The target is the guanine nucleotide exchange factor MSS4-like protein of Sarcoptes scabiei.

Target sequence: MAEPEEICEDPPLKFEVNDAGKNAINVYCKIPGCKSLVFLADCALLEQYERVLPIDKTETLVKRFWRIDNMYQFENVSFTQEADTKDGKIKYLACCDCEYGPIGFQDLDTKICYVACDRVCYADCSSR

Starting nanobody, numbered sequentially rather than by an antibody scheme: QVQLVESGGGLVQPGGSLRLSCAASGSDLSINDTGWYRQAPGKQRELVAHIFSLGDIYYADSVKGRFTISRDNAKNTVYLQMNSLKPEDTAVYYCNEDKPKFPGGYIIRKDGGDSWGQGTQVTVSS

Predicted structure:
């Protein structure tokens, strides 16, 4: 999927975690004009976890995820149908309003959700 | 077009039980996600229990072990069995339906989907 030139700007690559190691600010859909709030500040642990996720016909290695153990910690999210991967059965995550994705996945054995840190937007996207 | 009709509310003593029903018309609860929400006076509406079309179930911590959500597909109806009721459970209870974006998937909207019932009052008082 090609992103528009006026995409939501990501915060600087300084780590935006609070004292508990969780996201310090709200997390939104990356698509400009989509105001979907994915999860609030203080919800997800930053985790270094390497996983290949598809996007734009490219298999991209993602190395940092927001980890959410209880799927009801999300404010808004869609889960796809099951996918069989070499690392197990998962559901991909997508924006529930504009369907942009995959933004992450849920491991169906553990039920833990992982949101790619670079596939979401932080705070200032909601002003558009 | 979609109508959700809750029933089964009432006045009950602490420790008592009630069963709420949400009957749907204009939609098929077997392929959509259904939630029970409640709103006490002066408080925000909160998710109490949720059943996904594929059968997965969620309960809020405050009701786990006391409430049971279930679905009868033949009657297009979702139920909330409420046991060991406490005064803190006093609220208007609303049924909500949300349609998954992906067949075989789930959808979470913390504030619920577009389709709401009118609500049924549950009052727990001695």
């Amino acid at each position: 999927m090609a992103e528009p030139e006026e995409i939501c700007e990501d915060p600087p690559l300084k780590f935006e975690v609070n004292d508990a190691g969780k996201n310090a600010i709200n997390v939104y859909c990356k698509i400009p004009g989509c105001k979907s709030l994915v999860f609030l500040a203080d919800c997800a642990l930053l985790e270094q976890y390497e996983r290949v996720l598809p996007i734009d016909k490219t298999e991209t290695l993602v190395k940092r995820f927001w980890r959410i153990d209880n799927m009801y910690q999300f404010e808004n999210v869609s889960f796809t149908q099951e996918a069989d991967t070499k690392d197990g059965k998962i559901k991909y995550l997508a924006c529930c309003d504009c369907e942009y994705g995959p933004i992450g996945f849920q491991d169906l054995d553990t039920k833990i959700c992982y949101v790619a840190c670079d596939r979401v937007c932080y705070a200032d996207c909601s002003s558009r | 077009q979609v109508q959700l009709v809750e029933s089964g509310g009432g006045l009950v003593q602490p420790g008592g039980s009630l069963r709420l029903s949400c009957a749907a018309s204009g939609s098929d609860l077997s392929i959509n996600d259904t939630g029970w929400y409640r709103q006490a006076p002066g408080k925000q509406r909160e998710l109490v229990a949720h059943i996904f079309s594929l059968g997965d179930i969620y309960y809020a911590d405050s009701v786990k072990g006391r409430f049971t959500i279930s679905r009868d597909n033949a009657k297009n109806t979702v139920y909330l069995q409420m046991n060991s009721l406490k005064p803190e459970d006093t609220a208007v209870y609303y049924c909500n339906e949300d349609k998954p974006k992906f067949p075989g998937g789930y959808i979470i909207r913390k504030d619920g989907g577009d389709s709401w019932g009118q609500g049924t009052q549950v009052t727990v008082s001695s």

All complexes described here are modelled, and the binding outcomes drawn from them are predictions, not measurements.

The first variant combines Y58T in CDR2 with G104I and Y106F in CDR3. In the starting binder, Y58 rests against target Y72, the G104 backbone hydrogen-bonds to target K91, and Y106 contacts target M71, F79 and K91 while pairing with the F79 backbone. So mutated, the binder is predicted to bind far less strongly. It adopts no reliable pose, the loss cannot be assigned to any one mutation, and the starting design remains the parent.

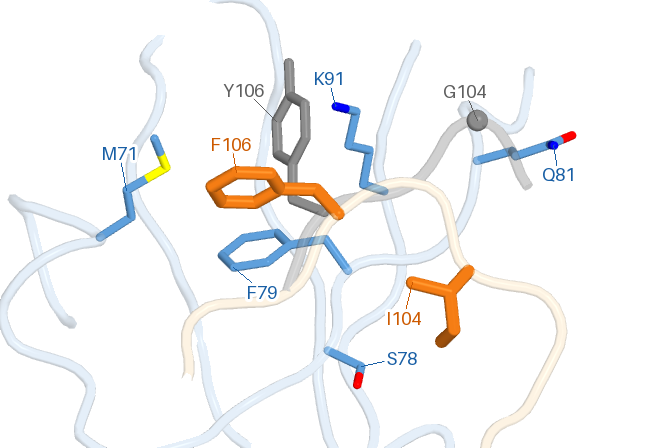
Y106F and G104I near target M71, F79 and K91, with old side chains gray, new ones orange and target residues blue. These views use one predicted model apiece and draw its polar contacts as dashes; the text follows the consensus of the predictions, so the two can differ.

I108W replaces a CDR3 isoleucine that lies against target M71, Y72, V77 and F79 and pairs with the V77 backbone. The predicted effect is stronger binding, and the variant becomes the parent. The tryptophan keeps the Y72 and V77 interactions and reaches target F74, both packing against it and hydrogen-bonding to its backbone. A larger ring with a hydrogen-bond donor appears to suit this aromatic patch, although in this model it gives up M71 and F79, and binder L47 leaves Y72.

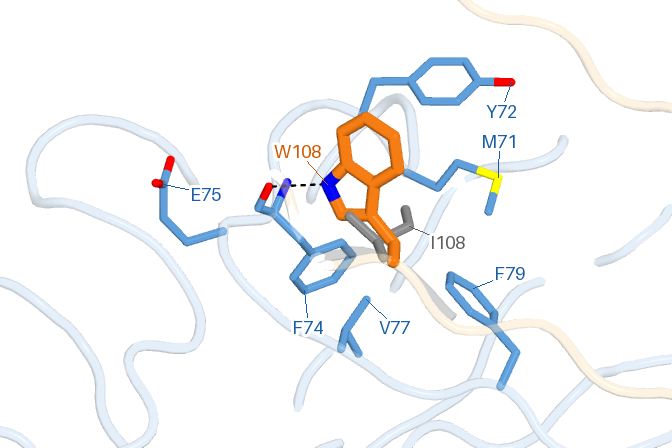
I108W among target M71, Y72, F74, V77 and F79.

F52M, P103Y and G104K together alter a CDR2 ring lying on target M71 and Y72, a proline that grazes target Q81, and the glycine bonded to target K91. Affinity is estimated to be far lower than the parent's. The variant cannot be placed with confidence, so its contacts offer no explanation.

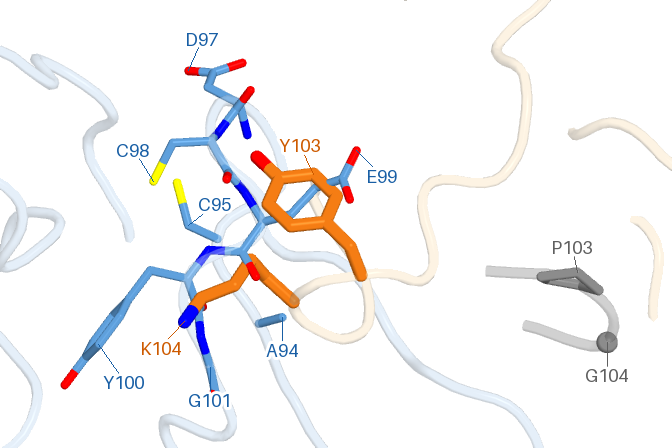
G104K and P103Y laid onto the parent's pose, near target A94, D97 and E99.

G104E alone puts an acidic side chain on the residue whose backbone bonds to target K91. Compared with the parent, the variant ranks lower for predicted binding. The glutamate only brushes K91, and new hydrogen bonds from binder K101 to the backbone of target C96 and D97 do not compensate. No salt bridge forms despite the nearby lysine, and the loop may depend on a backbone shape that glycine adopts most easily.

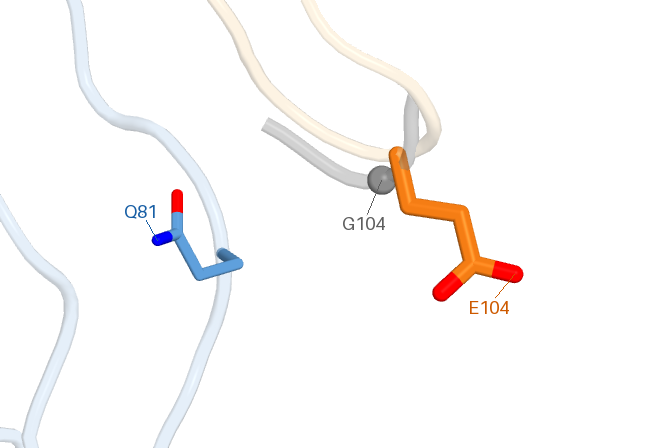
G104E beside target Q81.

The next variant carries F52L, G104W and G105A. In the parent, F52 covers target M71 and Y72, G104 bonds to target K91, and G105 lies at the fringe of target F79, T80, Q81 and K91. In the model, these mutations make the binder adhere far less well. W104 keeps the K91 bond and adds packing on T80 and Q81, and binder W108 reaches M71, but L52 loses Y72 and binder F102 loses target T80 and A94. Bulk at the two glycines may displace F102, though no mutation is isolated.

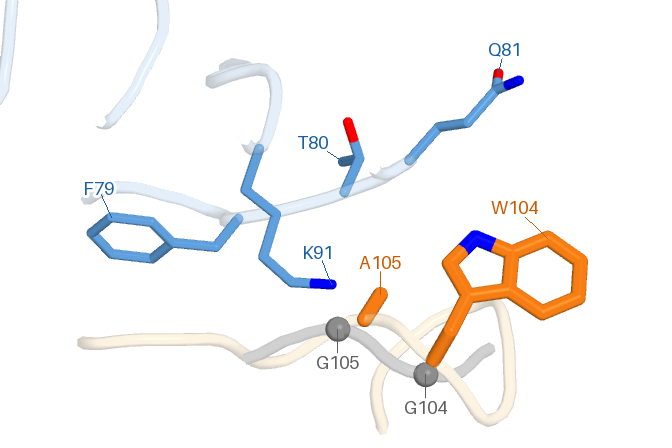
G104W and G105A with target F79, T80, Q81 and K91.

D56Y, F102Y and G104Q change a CDR2 aspartate that just reaches target K111, the ring seated on target S78, T80 and A94, and the glycine at target K91. The predicted interaction is undermined. Y56 packs against and hydrogen-bonds to K111, and Q104 retains the K91 bond, but Y102 shifts to target T80 and Q81. Unseating this ring or losing the glycine could outweigh the added contacts.

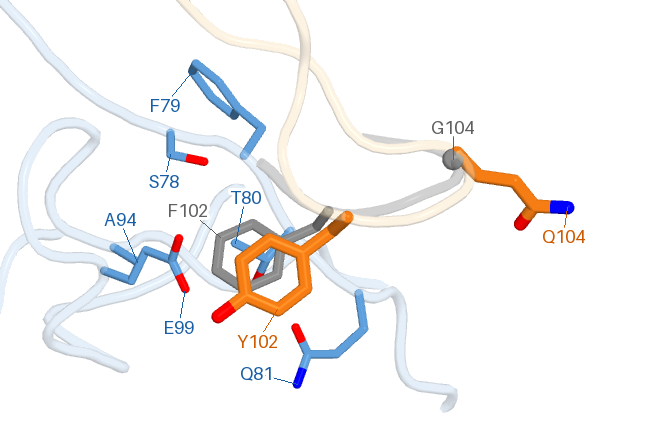
F102Y and G104Q with target S78, T80, Q81 and A94.

K101Q, G105S and R109K all fall in CDR3. K101 lies against target E99, G105 skims the surface around target F79, and R109 forms a salt bridge with target D97 while contacting target C96 and hydrogen-bonding to its backbone. With these mutations, the binder is expected to bind much less strongly. Q101 keeps E99 and gains a bond to target S78, while K109 keeps the salt bridge but lacks the C96 hydrogen bond. Binder F102 also loses target A94. Either loss may contribute, as may the serine's restriction of the loop.

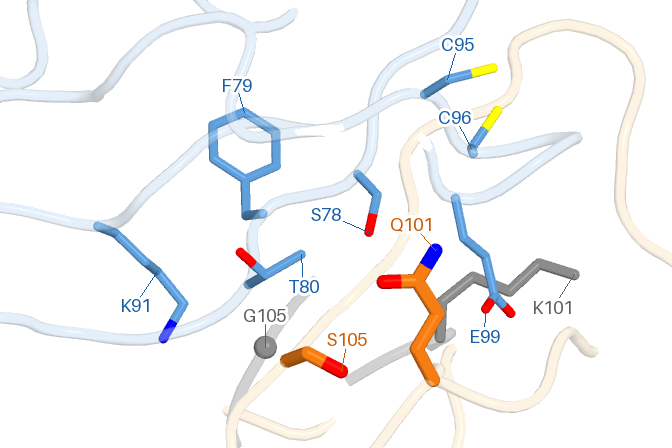
K101Q and G105S with target S78, F79, T80 and E99.

F52H, Y58F and K110S are introduced together. Both CDR2 rings touch target Y72, F52 also touches target M71, and K110 holds target E75 through backbone pairing and a salt bridge. The predicted result is tighter binding, and all three mutations pass into the parent. H52 retains only M71, F58 stays on Y72, and S110 keeps the backbone pairing while exchanging the salt bridge for a hydrogen bond. Binder H50 regains the packing and hydrogen bond to Y72 seen in the starting design, and binder Y106 bonds to target Q106. The benefit may come from this wider settling of the interface.

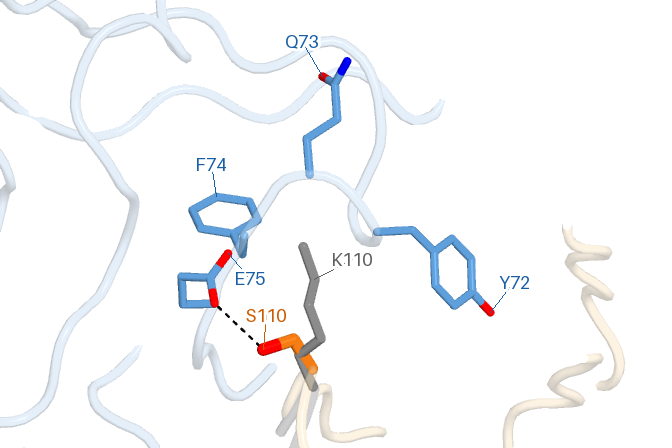
K110S beside target Y72, Q73, F74 and E75.

H50V, F58V and G104Y replace two rings that contact target Y72, one of them also through a hydrogen bond, along with the glycine bonded to target K91. The estimated affinity falls far below that of the parent. No dependable pose emerges. Valines are plausibly too short to enclose Y72, but the glycine mutation could also account for the result.

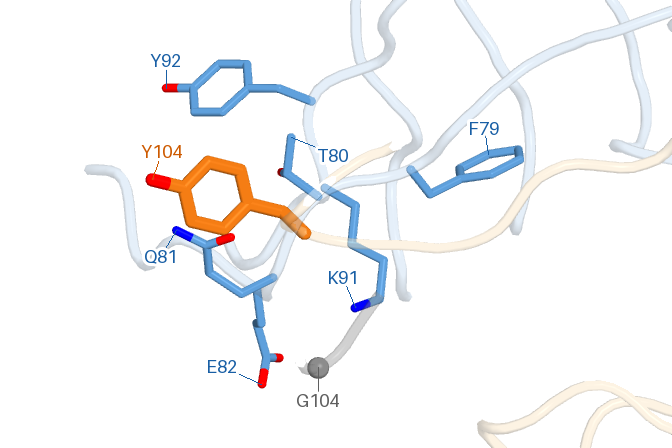
G104Y laid onto the parent's pose, near target F79, Q81 and K91.

G104R changes only the glycine whose backbone meets target K91. Against the parent, it ranks far lower for computed binding. The model finds no convincing placement, so a single mutation here suffices to unsettle the complex. Repulsion from K91 may add to the cost, but since glutamate is also unfavorable, a need for glycine is the simpler inference.

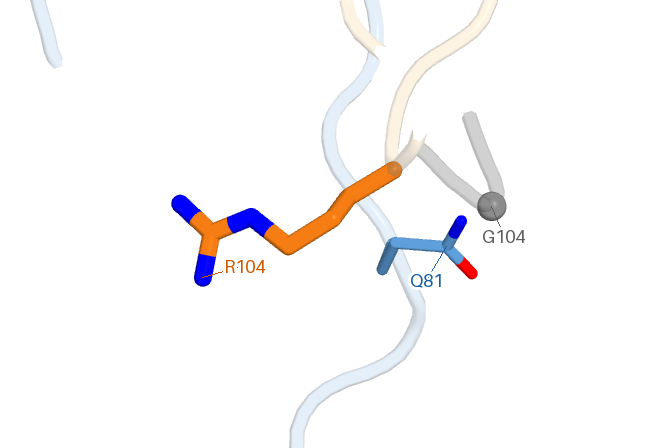
G104R beside target Q81.

F58Y restores the original hydroxyl to the ring resting on target Y72. As modelled, the binder holds the target about as well as before, and the parent keeps F58. The tyrosine also packs against Y72, suggesting that the ring matters more than the hydroxyl, and that the earlier gain owes more to F52H, K110S or both than to Y58F.

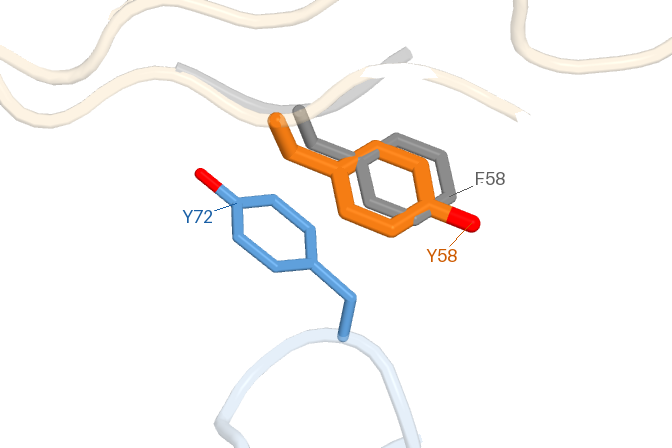
F58Y beside target Y72.

K101D, F102Q and R109I alter the lysine on target E99, the ring on target T80 and A94, and the arginine engaging target C96 and D97. The computed interaction is severely weakened. Without a trustworthy pose the cause is uncertain, but the variant removes two positive charges and adds a negative one beside an acidic target loop, while also giving up aromatic packing.

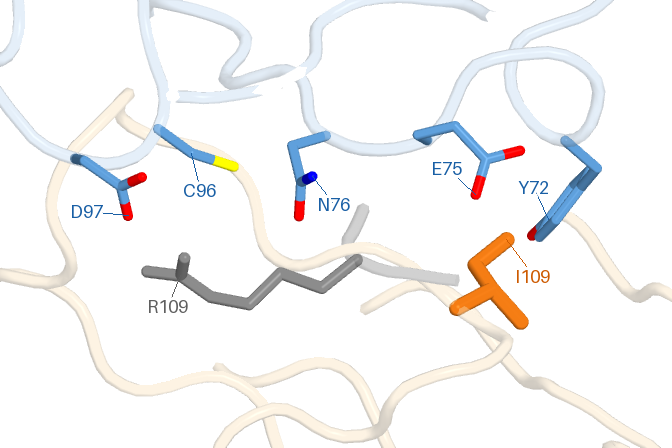
R109I laid onto the parent's pose, near target N76, C96 and D97.

L54W, F58L and F102L enlarge a CDR2 residue that scarcely reaches target K91 and replace the rings on target Y72 and on target T80 and A94. The mutated binder is predicted to bind far more weakly. Its position on the target is unresolved, so the added bulk and the lost rings cannot be told apart as causes.

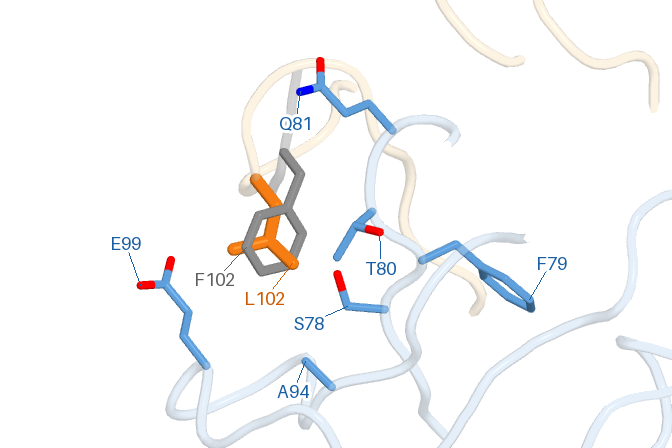
F102L, from the triple mutant, with target S78, T80 and A94.

F102L on its own isolates the side chain seated on target T80 and A94. The expected effect is weaker binding. Leucine keeps T80 but loses A94, and a new bond from binder K101 to the target C96 backbone does not make up the difference. Hydrophobicity alone seems insufficient without the ring's reach. The decline is milder than in the preceding variant, which implicates L54W, F58L or both there.

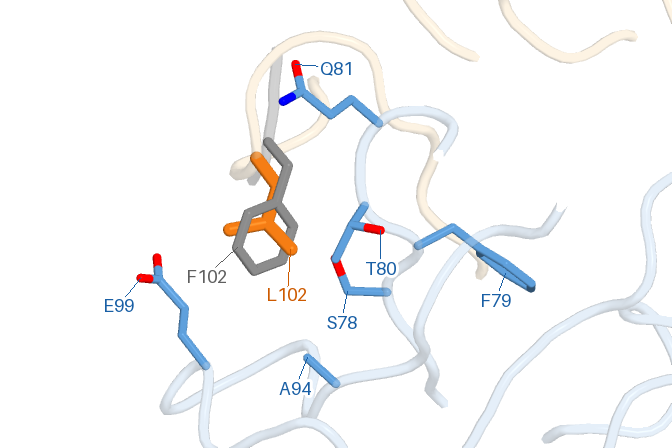
F102L alone, with target S78, T80 and A94.

G104R, R109K and S110T change the residues that hydrogen-bond to target K91, C96 and E75, respectively, with R109 also bridging to target D97. Affinity is estimated to be far below the parent's. No pose is reliable. Because G104R alone has a similar effect, the result says little about the two conservative mutations.

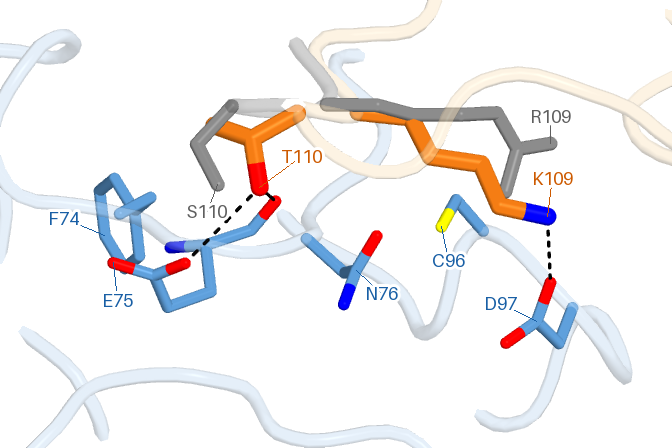
R109K and S110T with target E75, N76, C96 and D97.

The best design overall carries F52H, Y58F, I108W and K110S, and is predicted to bind far better than the starting nanobody, with a confidently modelled interface.

Final sequence: QVQLVESGGGLVQPGGSLRLSCAASGSDLSINDTGWYRQAPGKQRELVAHIHSLGDIFYADSVKGRFTISRDNAKNTVYLQMNSLKPEDTAVYYCNEDKPKFPGGYIWRSDGGDSWGQGTQVTVSS

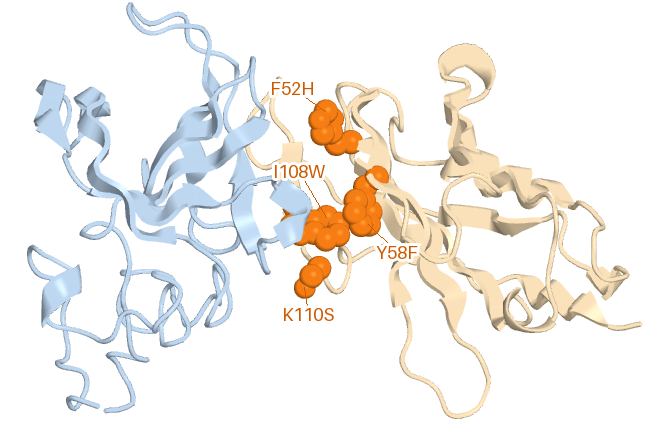
The whole final complex, with the target pale blue, the binder pale orange and the side chains that differ from the start as orange spheres.

The predictions favor a binder whose CDR3 pairs its backbone with the target's, through Y106 to target F79, W108 to target V77 and S110 to target E75. Tryptophan at 108, the only mutation that helps in isolation, covers the patch formed by target M71, Y72, F74 and V77. Phenylalanine at 102 spans target T80 and A94, while a small polar residue suffices at 110. Binder K101 and R109 complement target E99 and D97, although their importance is inferred only from combined mutations. In CDR2, the models favor H50 and either phenylalanine or tyrosine at 58 around target Y72, with H52 on target M71 and D56 forming a salt bridge to target K111.

Above all, the predictions favor keeping glycine at binder position 104, since every variant that replaces it fares worse, even when the bond to target K91 survives. They also argue against moving F102 off target A94 and, less certainly, against enlarging G105, exchanging the CDR2 rings for aliphatic side chains, or removing the positive charges that face the target's acidic loop.